Student: Which surface of ComE operon protein 1, from Eubacteriales, does this nanobody cover?

The target is: MPVEIVIHVEGMVEKTLVFDQEPTVQMVIDELDVGHEAALECLNMTVVLSHEDHLYIQKKQEGLISLNKASKVELMEIKGIGEKRAEAIIAARPFSRLEDLLNVKGIGEKSYQNYRPYLCL

The starting binder is: QVQLVESGGGPVEAGGSLRLSCAASGRTDSIRGMAWFRQAPGKEREFLSVLRLSDGSASIADSVKGRFTMSRDPAKITVYLQMNGLKPEDTAVYYCAAGFRRPSRYPGYNVYDLDWGQGTQVTVSS

In silico complex, binder last:
Amino acid sequence: MPVEIVIHVEGMVEKTLVFDQEPTVQMVIDELDVGHEAALECLNMTVVLSHEDHLYIQKKQEGLISLNKASKVELMEIKGIGEKRAEAIIAARPFSRLEDLLNVKGIGEKSYQNYRPYLCL
Amino acid sequence: QVQLVESGGGPVEAGGSLRLSCAASGRTDSIRGMAWFRQAPGKEREFLSVLRLSDGSASIADSVKGRFTMSRDPAKITVYLQMNGLKPEDTAVYYCAAGFRRPSRYPGYNVYDLDWGQGTQVTVSS
């Protein structure tokens, strides 16, 4: 049976791609013409993506907060992230993708979308 | 250039059925597959199903497996989405997409770009 892997790219590039095998993040990026303004350093290129995964491509900018390295106080600078949520984020480290935030208790799709413009892995 | 026209949407009562159609016209010889997606208000576009035109094989998203079935008219570039047991949460704009193979730098991988239809509204009342 053929396998159809749908990947939704968001952020600096808005595009839906279909692969016939599970791609890595690197493979998805290589199929796109991302500009110099894309913060590719915010991605883990080796992660394998699954069917219906979303991949957020951040723009280069000052003041991005590292999901894996930021202090609790730095995380709390993001509106909607209080002390308990920041502690839950730190406890779930390391993150392989920003989208893994959806696995943290109390973080749903709306919260994730509100936070991601301020984050880098 | 490919034109995709969805039809068959409309109001339907919960538990009812609808059959959506998508007809492709124009330069259709390069289409490799066709797919159905939907988008409810305020939500991301959701994949539902895809069909490979070469052999008619189809796959369907787990969220609708058992209720929705995708098929094709072998004489035309037309695909269908049969929707049974409809629920109010199925209310959305349903989009047809045509998949065109693009060059890939990774041997053994096939990558497809999607062109989209305008969508057809399905509204499921309780």

Tutor: It covers several strands, neighbouring loops and a helix with an acidic face. Numbering sequentially along each chain, the binder's CDR3 follows target residues Lys15 to Glu22 and reaches the helix at Met27, Asp30 and Glu31. Its framework and CDR2 lie around the target's Val6 and Glu4. All structures, and all verdicts on binding, are computed rather than measured. Each candidate is compared with the reference, the best design so far.

Student: Does changing binder arginine 52 to threonine, asparagine 110 to leucine and leucine 114 to serine improve binding?

Tutor: No, predicted binding is far worse. In the reference, Arg52 touches target Pro2, Asn110 hydrogen-bonds to target Asp20, and Leu114 rests on target Thr16 and Val18. The candidate cannot be placed reliably, and no single substitution can be blamed.

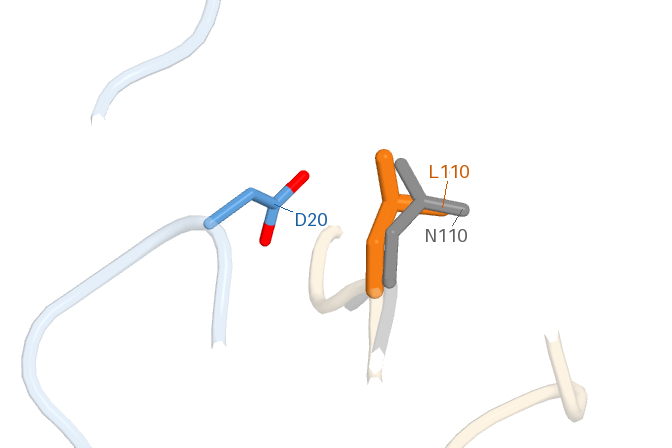
Asparagine 110 to leucine beside target Asp20, with the old side chain gray, the new one orange and the target blue. These views use one predicted model apiece and draw its polar contacts as dashes; only those that persist from model to model count as bonds in the text.

Student: Does leucine 114 to isoleucine alone strengthen the binder's hold?

Tutor: No, modelled binding gets weaker. There is no dependable structure, but since both side chains are equally large and nonpolar, the fit against target Thr16 and Val18 probably depends on shape.

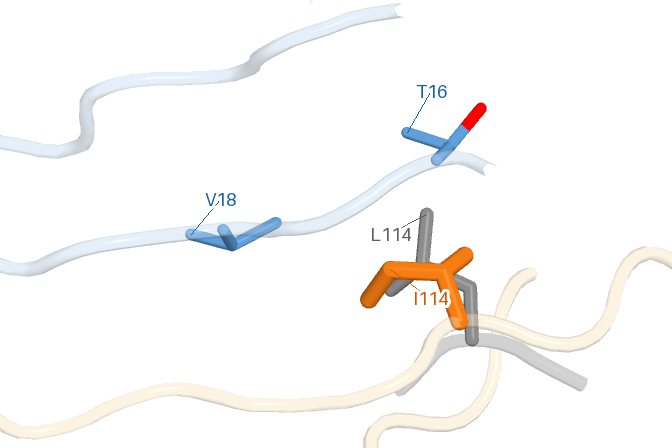
Leucine 114 to isoleucine, with target Thr16 and Val18.

Student: What is the net effect of serine 104 to glutamine, tyrosine 109 to histidine and leucine 114 to valine?

Tutor: Essentially none is predicted. Position 104 loses its hydrogen bond to target Glu31, and Val114 keeps only target Thr16. His109 preserves the tyrosine's contacts with target Gln21, Met27 and the Glu22 backbone. Binder Arg105 gains a salt bridge to target Glu31, and binder Val111 reaches target Leu17, which may offset the losses.

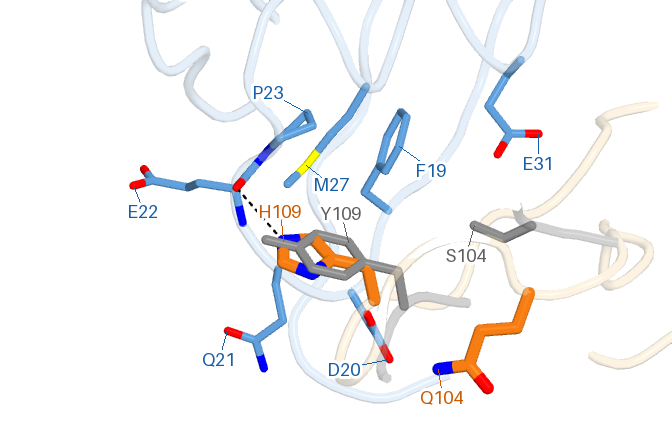
Tyrosine 109 to histidine and serine 104 to glutamine, with target Gln21, Glu22, Met27 and Glu31.

Student: Tell me plainly whether serine 57 to tyrosine helps or harms.

Tutor: Neither, really, by prediction. This CDR2 serine grazes target Pro2, while tyrosine leans on target Met1. A chain end is often mobile, so that contact may be worth little.

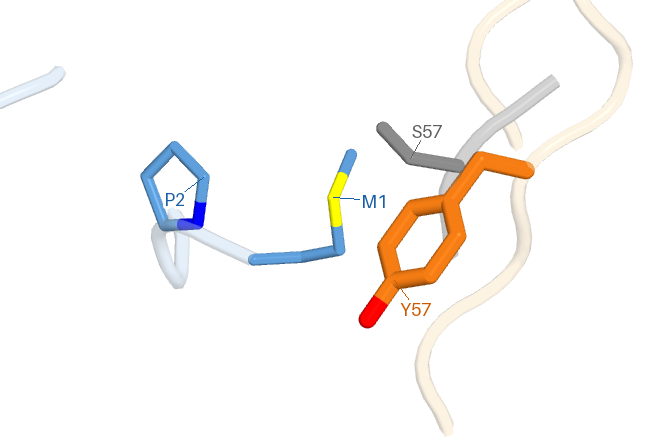
Serine 57 to tyrosine, with target Met1 and Pro2.

Student: Does tyrosine 106 to valine improve binding?

Tutor: No, it makes predicted binding worse. Tyr106 lies against Met27 and Asp30 of the target helix and hydrogen-bonds to the latter. Valine may be too short to reach, though no trustworthy structure confirms that.

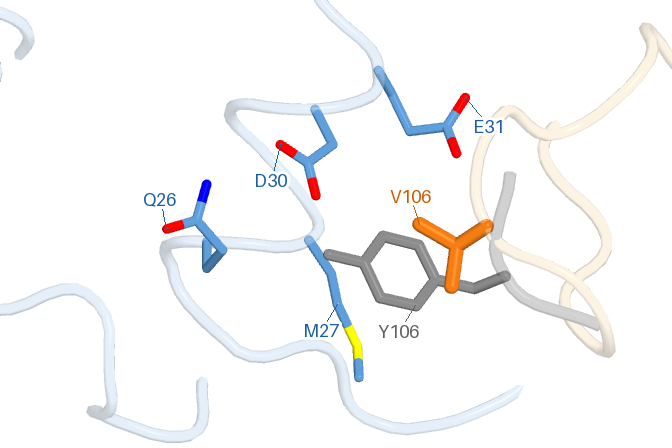
Tyrosine 106 to valine, with target Gln26, Met27, Asp30 and Glu31.

Student: Do asparagine 110 to arginine and leucine 114 to threonine strengthen the hold?

Tutor: No, it is expected to be far weaker. A long, charged side chain replaces the partner of target Asp20, and a smaller, polar one replaces the leucine on target Thr16 and Val18. Either could be responsible, and the new arrangement is uncertain.

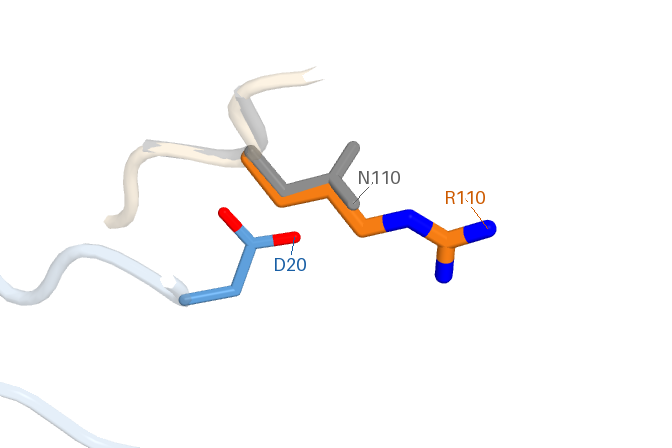
Asparagine 110 to arginine, with target Asp20.

Student: What is the net effect of serine 104 to threonine and asparagine 110 to isoleucine?

Tutor: A net gain in predicted binding, so both enter the reference. Thr104 keeps the hydrogen bond to target Glu31. Ile110 gives up the side-chain hydrogen bond to target Asp20 but retains the backbone bonds and packing. No new contact explains the gain, though these beta-branched residues may steady the loop.

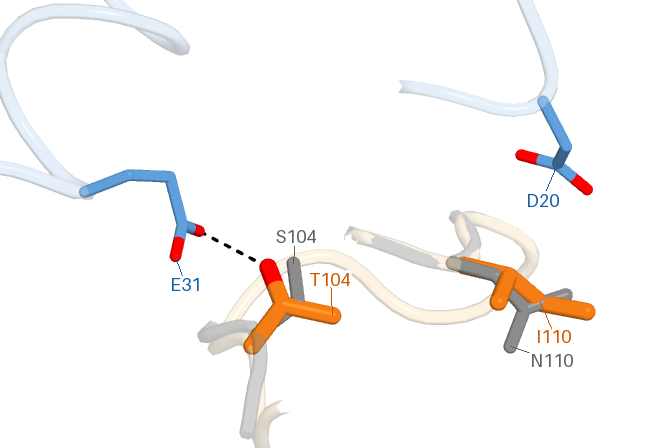
Asparagine 110 to isoleucine and serine 104 to threonine, with target Asp20 and Glu31.

Student: Does glycine 99 to tyrosine help or harm?

Tutor: It helps in the model and is carried forward. The CDR3 glycine has no lasting contact, whereas tyrosine presses against target Glu4 and hydrogen-bonds to it. The side chain plausibly fills unused space.

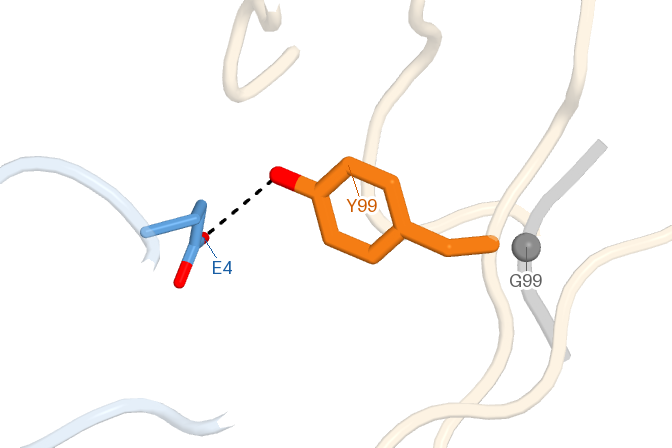
Glycine 99 to tyrosine, with target Glu4.

Student: Does tyrosine 106 to isoleucine improve binding?

Tutor: No, the prediction is roughly neutral, so tyrosine stays. Isoleucine loses target Asp30 but sits against target Met27 and Glu31. Sufficient nonpolar bulk may matter more here than the hydrogen bond, although the smaller valine is judged against a different reference.

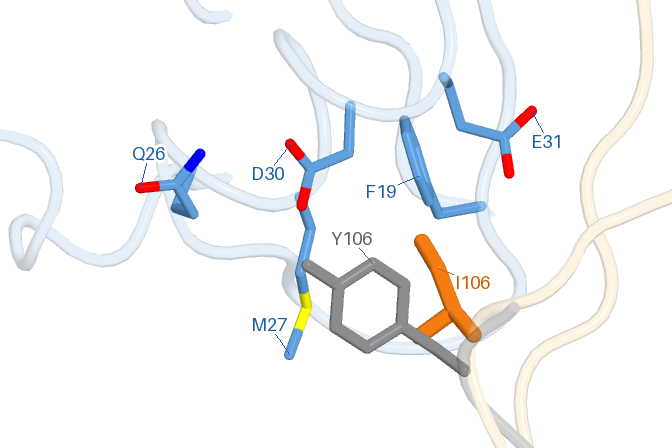
Tyrosine 106 to isoleucine, with target Met27, Asp30 and Glu31.

Student: Do aspartate 55 to glutamate and tyrosine 109 to tryptophan strengthen the hold?

Tutor: No, computed binding stays roughly where it is. Position 55, in CDR2, makes no stable contact either way. Trp109 adds packing against target Phe19, Glu22 and Pro23 but loses the hydrogen bond to the Glu22 backbone, perhaps an even trade.

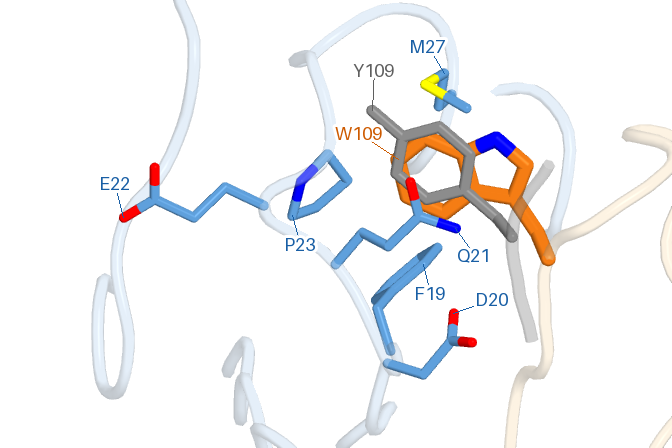
Tyrosine 109 to tryptophan, with target Phe19 through Pro23 and Met27.

Student: What is the net effect of serine 59 to arginine, tyrosine 99 to aspartate and tyrosine 109 to arginine?

Tutor: A large predicted loss, with no reliable placement. Ser59 only brushes target Val3, but both tyrosines supply packing and hydrogen bonds. Asp99 might repel target Glu4, and Arg109 might fit target Gln21 and Met27 less well than a ring. Their effects cannot be separated.

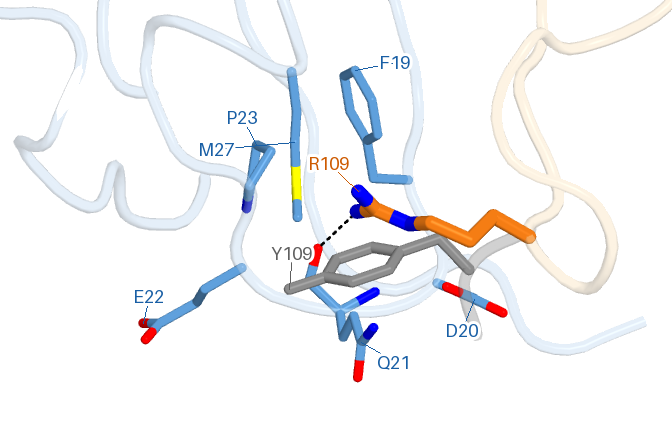
Tyrosine 109 to arginine, with target Phe19 through Pro23 and Met27.

Student: Tell me whether aspartate 29 to serine with tyrosine 99 to arginine helps or harms.

Tutor: It harms predicted binding. Position 29, in CDR1, stays off the target. Arg99 forms a salt bridge with target Glu4, and binder Arg105 gains one with target Asp30. Ion pairs pay a price for shedding water and may not replace the ring's packing, though an indirect effect of Ser29 remains possible.

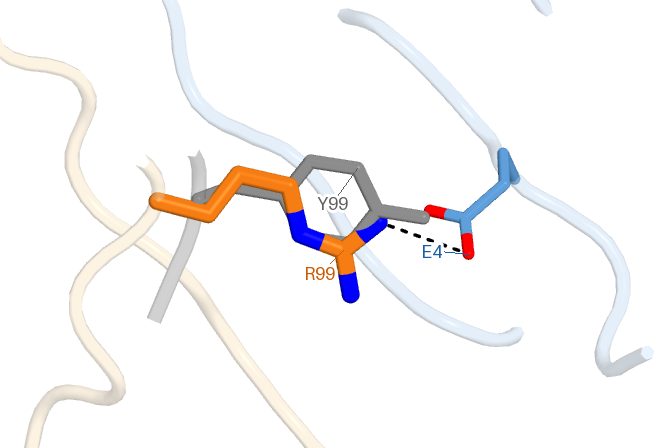
Tyrosine 99 to arginine, with target Glu4.

Student: Do alanine 58 to threonine, proline 103 to tryptophan and arginine 105 to proline improve binding?

Tutor: Yes, by prediction, and all three join the reference. Position 58 loses a faint contact with target Val3, while 103 and 105 merely skim the target helix before and after. Binder Arg52 gains packing against target Glu4. These contacts hardly explain the gain; moving the proline may favor a useful CDR3 shape.

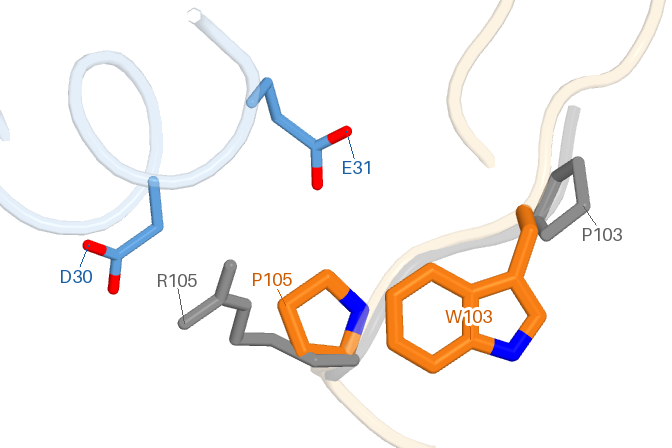
Arginine 105 to proline and proline 103 to tryptophan, with target Asp30 and Glu31.

Student: Do arginine 52 to tyrosine and valine 111 to histidine strengthen the hold?

Tutor: No, modelled binding gets far weaker. Tyr52 touches target Pro2, giving up arginine's packing and salt bridge at target Glu4. His111 stays on target Phe19, reaches Leu17 and hydrogen-bonds to Glu31, but binder Arg102 loses its bonds to that glutamate. The lost interactions may outweigh the new ones, including those of binder Val50 and Ser59 with target Glu4.

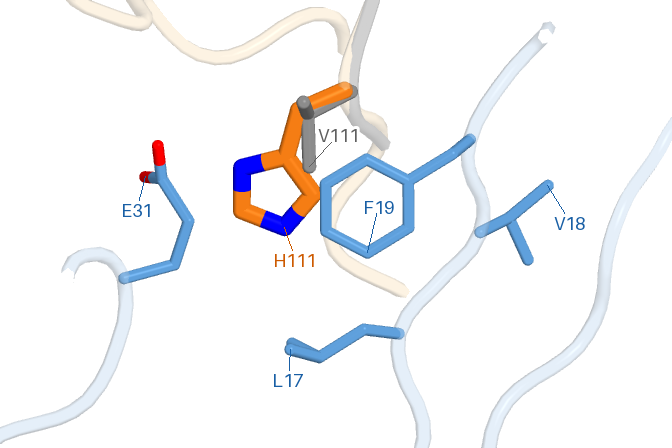
Valine 111 to histidine, with target Leu17, Val18, Phe19 and Glu31.

Student: What is the net effect of arginine 32 to lysine, arginine 101 to proline and arginine 102 to leucine?

Tutor: No real effect is predicted. Positions 32 and 101 do not engage the target. Leu102 loses arginine's bonds to target Glu31 and most contact with Leu17, and binder Arg52 loses packing on target Glu4. Removing a positive charge near target Lys15 may compensate.

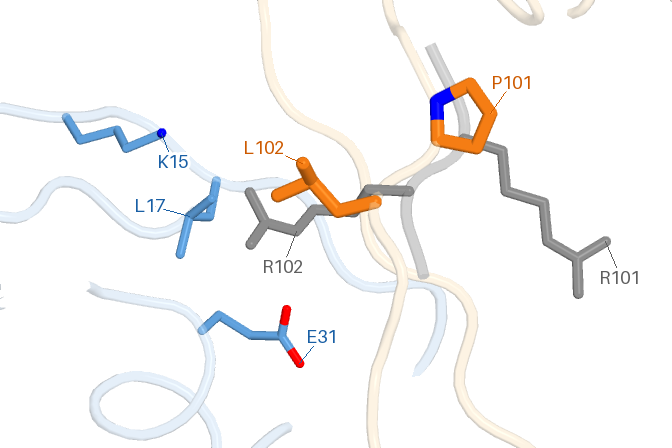
Arginine 102 to leucine and arginine 101 to proline, with target Lys15, Leu17 and Glu31.

Student: Does threonine 104 to serine help or harm?

Tutor: It harms computed binding. Both hydrogen-bond to target Glu31, so the contacts do not explain it. Threonine's extra methyl may restrain the loop, and this isolated reversal suggests it contributes to the earlier paired gain.

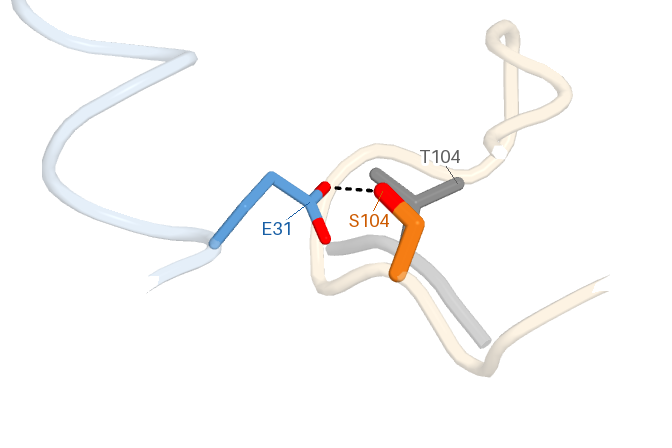
Threonine 104 to serine, with target Glu31.

Student: Do threonine 104 to histidine and isoleucine 110 to tyrosine improve binding?

Tutor: No, predicted binding is far worse. They keep their bonds to target Glu31 and Asp20, and some nearby packing is added. However, binder Tyr106 loses target Met27 and its hydrogen bond to Asp30, while binder Tyr109 loses its bond to target Glu22. The larger rings may displace their neighbours.

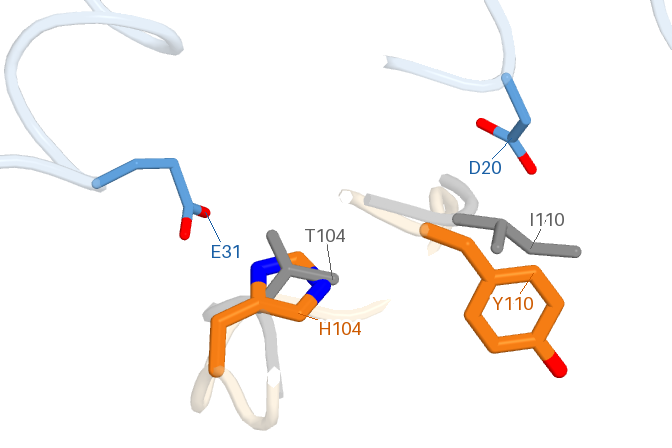
Isoleucine 110 to tyrosine and threonine 104 to histidine, with target Asp20 and Glu31.

Student: Do arginine 32 to lysine, tyrosine 99 to leucine and tryptophan 103 to proline strengthen the hold?

Tutor: No, expected binding stays about level. In this reference Tyr99 rests on target Val18, which leucine scarcely reaches. Positions 32 and 103 still make little or no contact. Binder Arg52 lets go of target Glu4, but binder Ser59 picks up that glutamate and target Pro2, possibly balancing the loss.

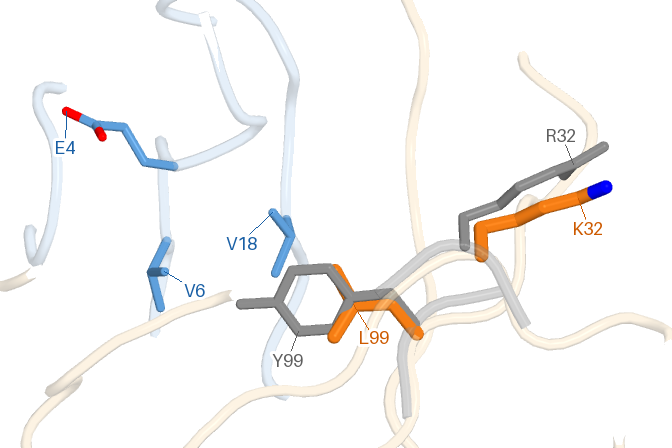
Tyrosine 99 to leucine and arginine 32 to lysine, with target Glu4, Val6 and Val18.

Student: Which design is best overall?

Tutor: The one carrying Thr58, Tyr99, Trp103, Thr104, Pro105 and Ile110. Its predicted binding is far better than the starting binder's, and its interface is modelled with confidence.

Its sequence is: QVQLVESGGGPVEAGGSLRLSCAASGRTDSIRGMAWFRQAPGKEREFLSVLRLSDGSTSIADSVKGRFTMSRDPAKITVYLQMNGLKPEDTAVYYCAAYFRRWTPYPGYIVYDLDWGQGTQVTVSS

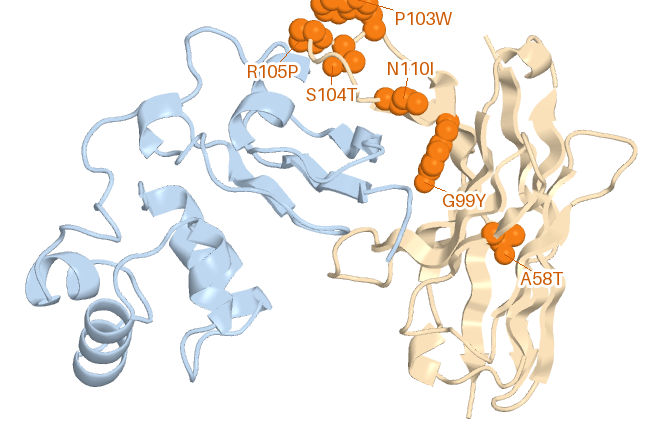
The whole final complex, with the target pale blue, the binder pale orange and side chains that differ from the start as orange spheres.

Student: What does this target want from a binder?

Tutor: The predictions favor a CDR3 that pairs its backbone, at 110 and 112, with target Asp20 and Val18. Around it, binder Val111 covers target Phe19, binder Asp113 pairs with target Lys15, framework Phe37 and Phe47 cover target Val6, and binder Arg52 meets target Glu4.

On the binder, they favor threonine at 104 with isoleucine at 110, tyrosine or isoleucine at 106, an aromatic ring at 109, and leucine at 114, though valine there is tolerated in one combination. Position 99 seems to suit a bulky, uncharged residue such as tyrosine.

They discourage valine at 106, isoleucine at 114, and the combinations that put charge at 99, rings at both 104 and 110, or tyrosine at 52 with histidine at 111. Even on this acidic surface, extra salt bridges do not guarantee better predicted binding, and preserving the loop's fit appears to matter more.